# Fitting a minibinder to a Streptomyces SH3 domain-containing protein

A surface that mixes aromatic rings with basic side chains poses two chemical problems at once: a partner must cover the rings while accommodating the charges and hydrogen-bonding groups among them. This site, on an SH3 domain-containing protein from Streptomyces, presents tyrosines, tryptophans, lysines and an arginine across its strands and loops.

Target sequence: MSHKLARRAASVALSAGLLAGGSIALAAPASAVGSSACTSSKVYAHGHYANSAPARVANGQSLKFRAGPGKGYTAKGLLTPWTHFYATCSAKNYSWSYGKVTSGVHKGEWGWVYSWGTTLGLPG

Starting minibinder, 85 residues: QVELSREELERIYNYLLEGGASDADVPTPFVAARVLQIGKLLDMSLEEIRRSAEERLAANDASLTPDVRAALEHVIERVDRELAQ

The predicted pose of the binder on its target:
């Protein structure tokens, strides 16, 4: 059992098409990929899963705040350590979390962070 | 509120080993540390974690980008450090 772990997860990493170009005239979600890009309605939170969870950017580095779940999506800004983030769903096997920034210069903005750069990503 | 199942932990572990490191927004050592922690949650020995990283390096397919290779090498380095105590 323990020696076969690496082959089980064939996750579908969807690189959803980023809506780019002439976004000037359109609704707010045209330049950002929202909750529809989540592949799970749950988030990883402290060794459990939950429908939503508070989190903070982990100590040690700032974390890019992105328009979608992946490095291929535009970074909308940078969240400094301890910036508060409220995660509401996830993608790429919990590795990217969608949610709302609840402190700092991006407070009130919705977007994506890499889960393992936050307190969400720790088992305990 | 519910502990992640073994299957969910395995999916995270395999994702990170198979290419997820190239998509990570944190420095490579942070990815390596996560792989080690998830492996321990899966009750893998340090030797098993080391072997899984070596097997991934040996597979040498298109997903083995420089970032993924660096992450796997960091996993091995961290394991070796812990084994040396």
């Amino acid at each position: 059992m323990s020696h076969k772990l690496a082959r089980r997860a064939a996750s579908v990493a969807l690189s959803a098409g980023l809506l780019a170009g002439g976004s000037i005239a359109l609704a707010a979600p045209a330049s950002a990929v929202g909750s529809s890009a989540c592949t799970s309605s749950k988030v990883y939170a402290h060794g459990h899963y939950a429908n939503s969870a508070p989190a903070r950017v982990a100590n040690g580095q700032s974390l890019k705040f992105r328009a979608g779940p992946g490095k291929g999506y535009t970074a909308k800004g940078l969240l400094t350590p301890w910036t508060h983030f409220y995660a509401t769903c996830s993608a790429k096997n919990y590795s990217w979390s969608y949610g709302k920034v609840t402190s700092g210069v991006h407070k009130g903005e919705w977007g994506w962070v890499y889960s393992w750069g936050t307190t969400l990503g720790l088992p305990g | 509120q519910v502990e992640l199942s073994r299957e969910e932990l395995e999916r995270i572990y395999n994702y990170l080993l198979e290419g997820g490191a190239s998509d990570a927004d944190v420095p490579t050592p942070f990815v390596a540390a996560r792989v080690l922690q998830i492996g321990k949650l899966l009750d893998m020995s340090l030797e098993e974690i080391r072997r899984s990283a070596e097997e991934r390096l040996a597979a040498n397919d298109a997903s083995l980008t420089p970032d993924v290779r660096a992450a796997l090498e960091h996993v091995i380095e961290r394991v070796d450090r812990e084994l040396a105590q």

All structures and binding effects described here are computed, not measured. Each candidate carries script-chosen replacements in the binder and is compared with the best design so far, from which it is made.

## 1. L4Y

Predicted affinity decreases sharply with L4Y. In the starting design, L4 lies in the binder's N-terminal loop, against target Y44, H48 and Y49. The model cannot place the variant reliably, so its contacts are unknown. A plausible inference is that a rigid phenol fits poorly among rings that accommodate leucine.

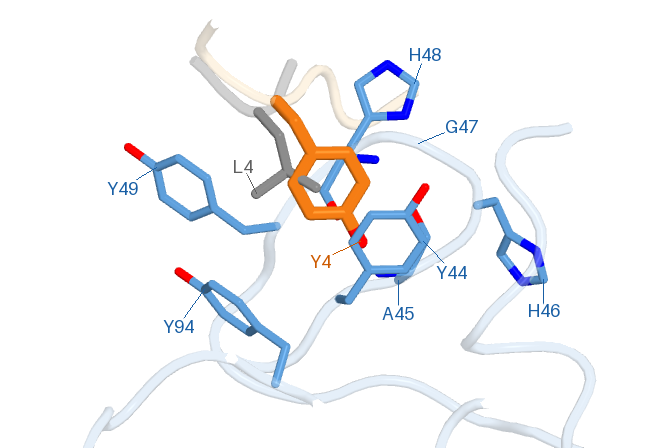
L4Y is overlaid on the earlier pose near target Y44, H48 and Y49, with the old side chain gray, the new one orange and target residues blue. Each close-up shows one of several predicted models, with close polar atoms joined by dashes; some don't hold up in repeat predictions, and the text doesn't count them.

## 2. N14Q and R34L

This pair is computed to be strongly unfavorable. Binder N14, in helix 1, only grazes target L5 and R8. Binder R34, in helix 2, rests against target W116, G121 and L122 and hydrogen-bonds to the G121 backbone. Its closer involvement makes position 34 the likelier cause, but no dependable pose emerges, and the two effects cannot be separated.

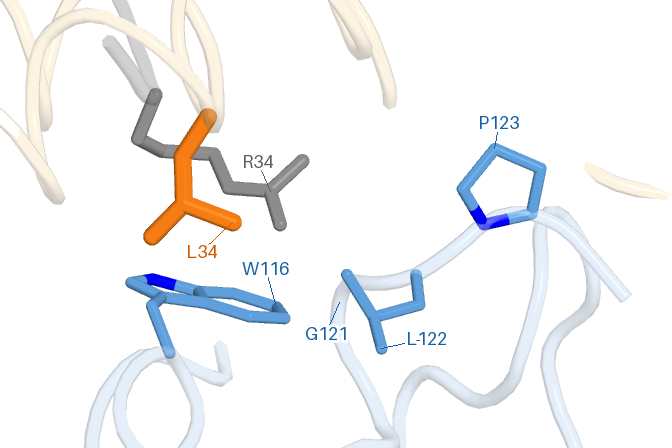
R34L is shown with target W116, G121, L122 and P123.

## 3. E10Q

With E10Q, predicted binding is essentially unchanged. The helix 1 glutamate brushes target R8, and the glutamine makes no persistent contact. A charge at the fringe of the interface appears to contribute little here. The starting design remains the best design so far.

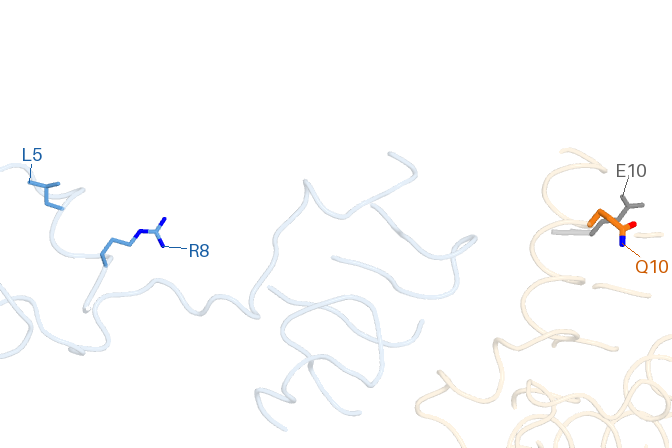
E10Q is shown with target L5 and R8.

## 4. L4I and D25T

Together, L4I and D25T greatly reduce predicted binding. Binder L4 sits among target Y44, H48 and Y49, while binder D25, in the loop after helix 1, forms a salt bridge with target R66 and lies against W96 and Y114. Both new side chains branch close to the backbone, and threonine also lacks the charge. Either could be responsible, since the variant has no reliable pose.

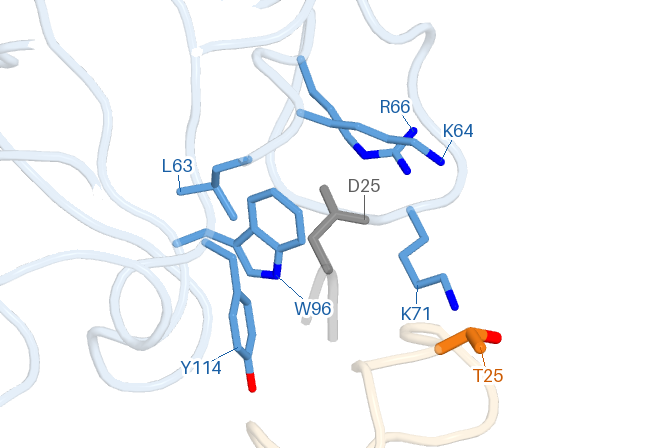
D25T is overlaid on the earlier pose near target R66, W96 and Y114.

## 5. L4Y and E8F

Combining L4Y with E8F causes a large decrease in predicted affinity. Binder E8, in helix 1, touches target Y49 and hydrogen-bonds to Y94, a bond phenylalanine cannot make. The variant's placement is uncertain. Because L4Y is already very unfavorable alone, this candidate shows only that E8F does not rescue it.

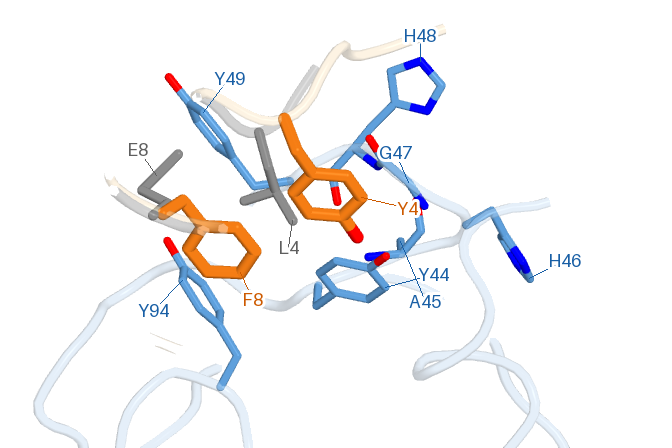
L4Y and E8F are overlaid on the earlier pose near target Y44, H48, Y49 and Y94.

## 6. R34A

Predicted affinity increases with R34A. Alanine keeps the contact with target W116 but gives up those with G121 and L122, including the hydrogen bond. Nearby, binder Q37 gains a hydrogen bond to target Y44, while binder E8 and I12 lose their packing against target Y49 and Y44, respectively.

A small side chain may let helix 2 settle more favorably, which leucine might not allow. The arginine's hydrogen bond is evidently dispensable in the model. R34A is carried forward.

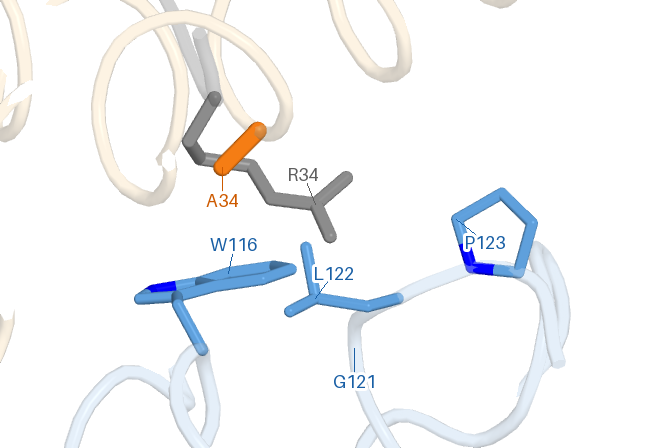
R34A is shown with target W116, G121, L122 and P123.

## 7. V26T and Q37S

Predicted binding is reduced by V26T with Q37S. Binder Q37 reaches from helix 2 to hydrogen-bond with target Y44 and the G121 backbone; the shorter serine scarcely reaches either. In the binder loop, residue 26 exchanges target Y114 for G117.

New contacts elsewhere include a salt bridge from binder D67 to target K71, but binder E8 loses its bond to target Y94. The lost hydrogen bonds could explain the decline, although neither replacement is isolated.

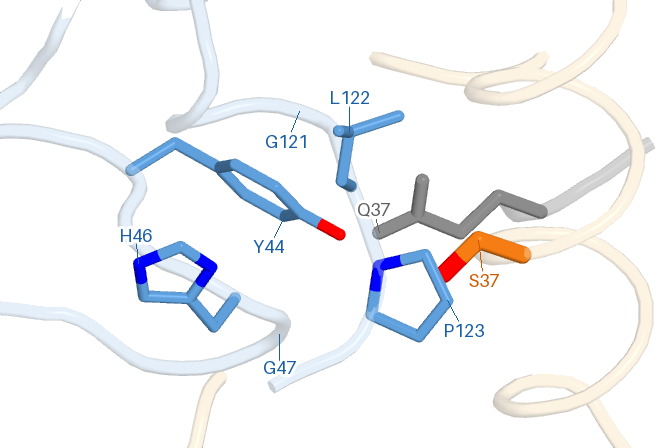
Q37S is shown with target Y44, G121 and P123.

## 8. F30I

F30I is computed to be favorable. The helix 2 phenylalanine lies against target Q61, whereas isoleucine makes only glancing contact with Q61, W116 and L122. These contacts do not explain the gain, though a smaller aliphatic group may be easier to accommodate. F30I joins R34A in the best design so far.

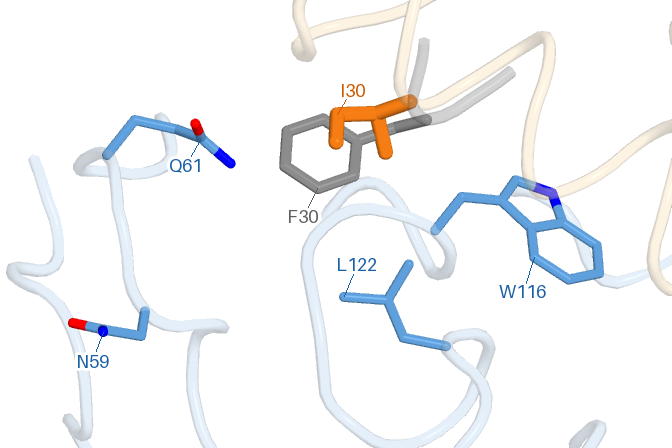
F30I is shown with target N59, Q61, W116 and L122.

## 9. A24L

Predicted affinity falls steeply with A24L. The alanine's position in the binder loop puts it directly against target Y114, and with leucine the model finds no convincing arrangement. There may be room for a methyl group here but not for a larger, branched side chain.

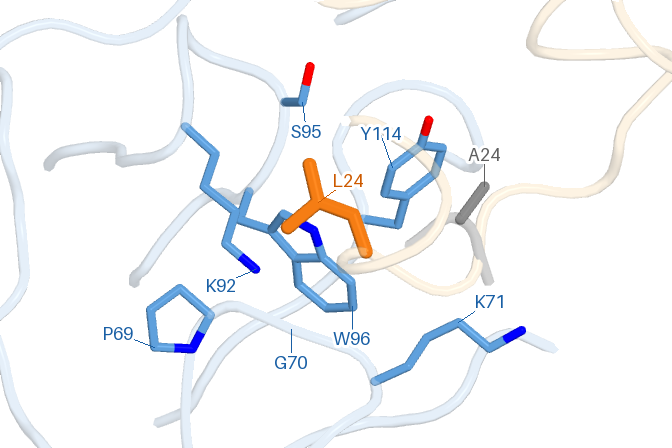
A24L is overlaid on the earlier pose near target K71, K92, W96 and Y114.

## 10. R11I and D61S

The combination of R11I and D61S is computed to be highly unfavorable. Binder R11, in helix 1, only skims target N93, and binder D61, in a loop, has no lasting target contact. The variant cannot be placed with confidence, and the earlier contacts do not explain why. An effect on the binder's own structure is possible.

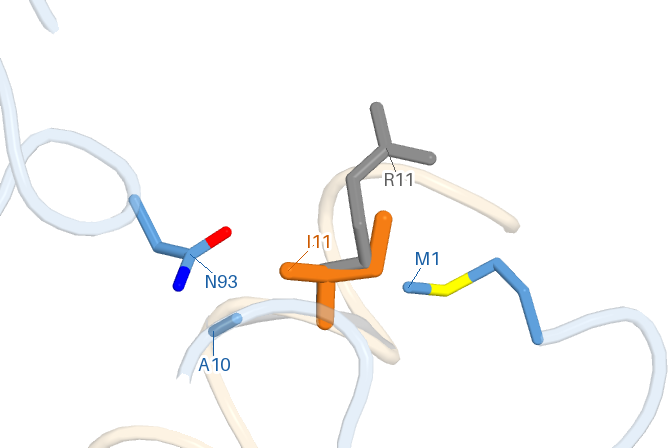
R11I is overlaid on the earlier pose with target M1, A10 and N93.

## 11. V26D

V26D greatly reduces predicted binding. Valine rests on target Y114; aspartate instead makes a backbone hydrogen bond with target Q61, and the binder shifts. Although other contacts form, binder D23 loses its salt bridge to target K92 and its bond to the K71 backbone, and binder Y15 leaves target N93. A carboxylate is costly to desolvate against an aromatic ring, which may drive the rearrangement.

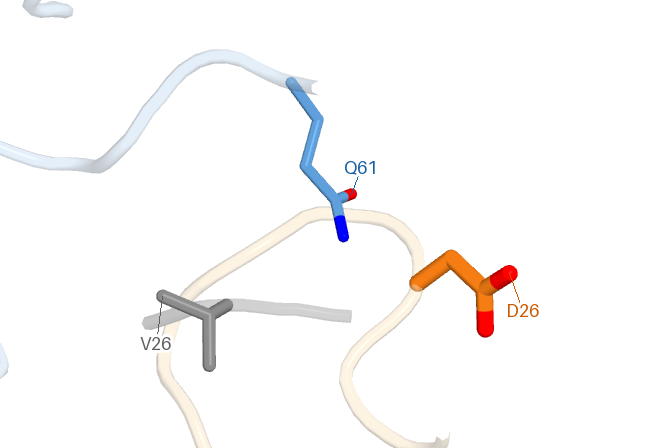
V26D is shown near target Q61, with the old binder overlaid on the new pose.

## 12. D25E

A large decrease in predicted affinity follows D25E. Both acids form a salt bridge with target R66 and lie against W96 and Y114. Glutamate loses the contact with target K64, and binder E3 loses that with target H48. These modest differences do not fully explain the penalty. The extra methylene may strain a closely fitted loop, so that charge alone is insufficient.

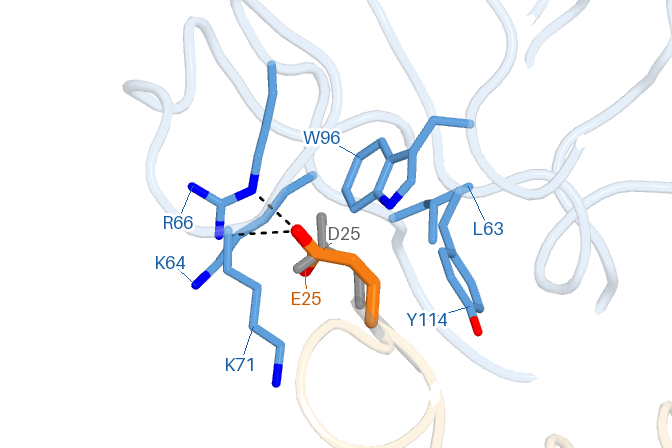
D25E is shown with target K64, R66, W96 and Y114.

## 13. V2I

V2I leaves predicted binding about the same. Near the binder's N terminus, either residue touches target Y49 and shares a main-chain hydrogen bond with it. That bond needs no particular side chain, and the added carbon brings no evident benefit. Valine is retained.

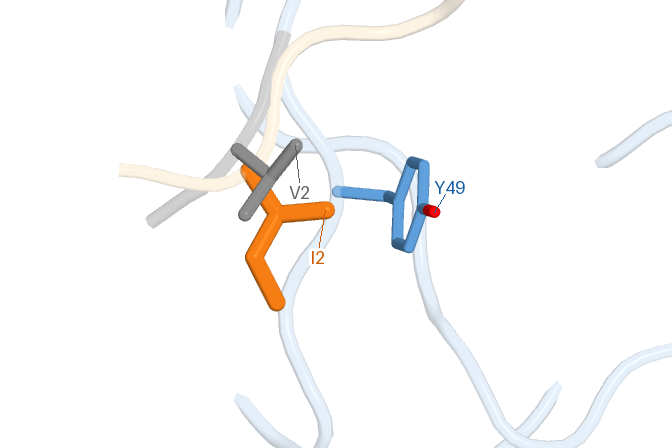
V2I is shown with target Y49.

## 14. N14E

N14E is computed to be roughly neutral and is not kept. Neither side chain makes a sustained target contact from this helix 1 position. The tolerance adds to the suspicion that R34L causes the loss in candidate 2, although N14Q is not tested alone.

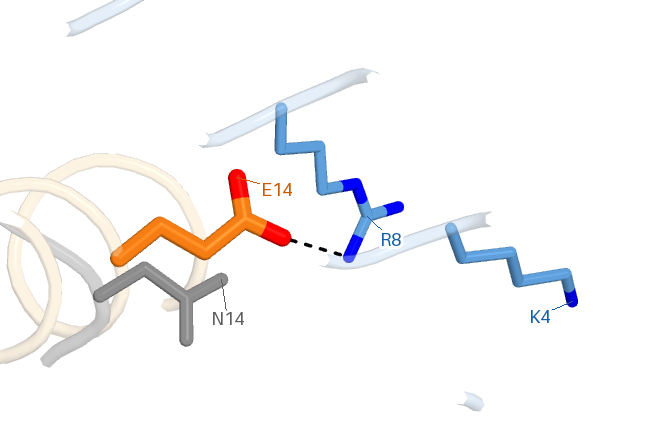
N14E is shown with target K4 and R8.

## 15. I12M and L41Y

Predicted binding is improved by I12M with L41Y. In helix 1, methionine keeps the contacts with target N93 and Y94 and exchanges W116 for Y44. In helix 2, leucine hardly reaches target Y44 and G47, whereas tyrosine lies against H46 and G47 and hydrogen-bonds to the H46 backbone. Binder L16 and I38 lose packing against target W116 and Y44, respectively.

Methionine's flexibility and tyrosine's reach could each help, but their contributions are unresolved. Both are carried forward.

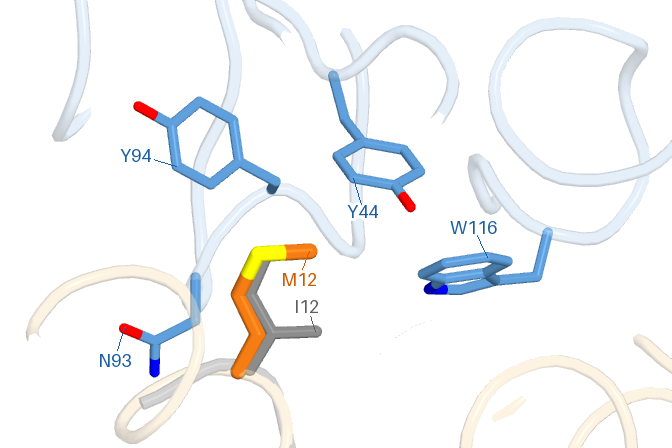
I12M is shown with target Y44, N93, Y94 and W116.

## 16. L16H

With L16H, predicted affinity decreases sharply. The helix 1 leucine lightly touches target S95, Y114 and W116; histidine hydrogen-bonds to Y114 and presses against W116. However, binder L4 loses its packing and main-chain bond with target G47, and binder Y15 loses contact with target N93. The local gains may come at the expense of the wider fit. Leucine stays.

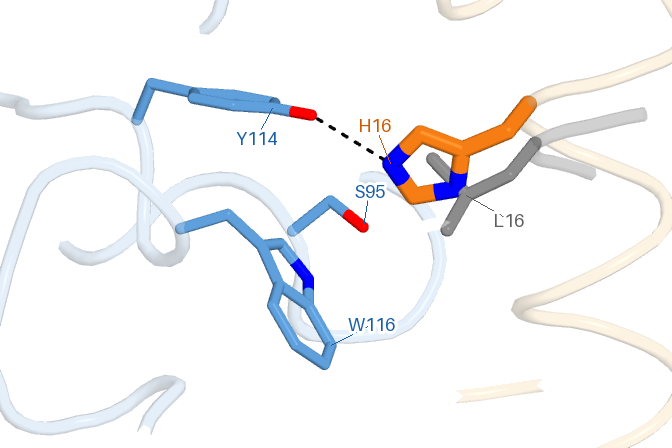
L16H is shown with target S95, Y114 and W116.

## The resulting design and what the target favors

The best design overall carries I12M, F30I, R34A and L41Y. Its predicted binding is greatly improved over the start, and its interface is modelled with confidence.

Final sequence: QVELSREELERMYNYLLEGGASDADVPTPIVAAAVLQIGKYLDMSLEEIRRSAEERLAANDASLTPDVRAALEHVIERVDRELAQ

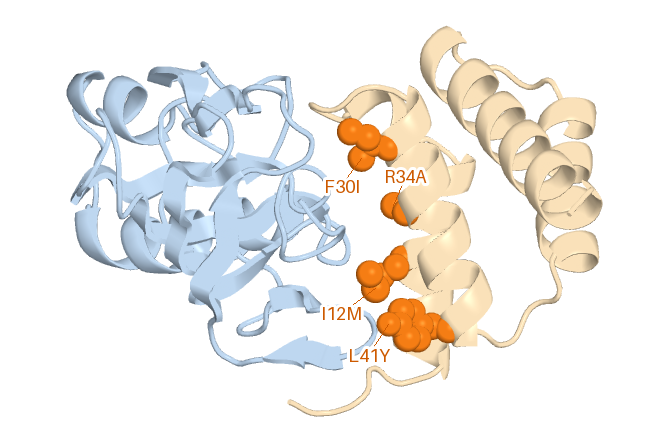
The final complex shows the target in pale blue and the binder in pale orange, with side chains that differ from the start as orange spheres.

The predictions favor a closely fitted binder loop, with D23 and D25 paired to target K92 and R66, and a small A24 and nonpolar V26 against target Y114. At the binder's N terminus, they favor valine or isoleucine at position 2 and leucine at 4, whose main chains bond to target Y49 and G47. In helix 1, binder E8, M12 and Y15 cover the target stretch from K92 to S95, while positions 10 and 14 tolerate the single replacements tried.

In binder helix 2, the predictions favor isoleucine over phenylalanine at 30, alanine at 34 beside target W116, and retaining the glutamine at 37 that links target Y44 and G121. Binder Y41, which reaches target H46, is supported jointly with M12.

The changes to avoid, as computed, are tyrosine at binder position 4, histidine at 16, added bulk at 24, a longer acid at 25 and a negative charge at 26. Across this site, side-chain size and overall fit appear to matter more than gaining or keeping any one hydrogen bond.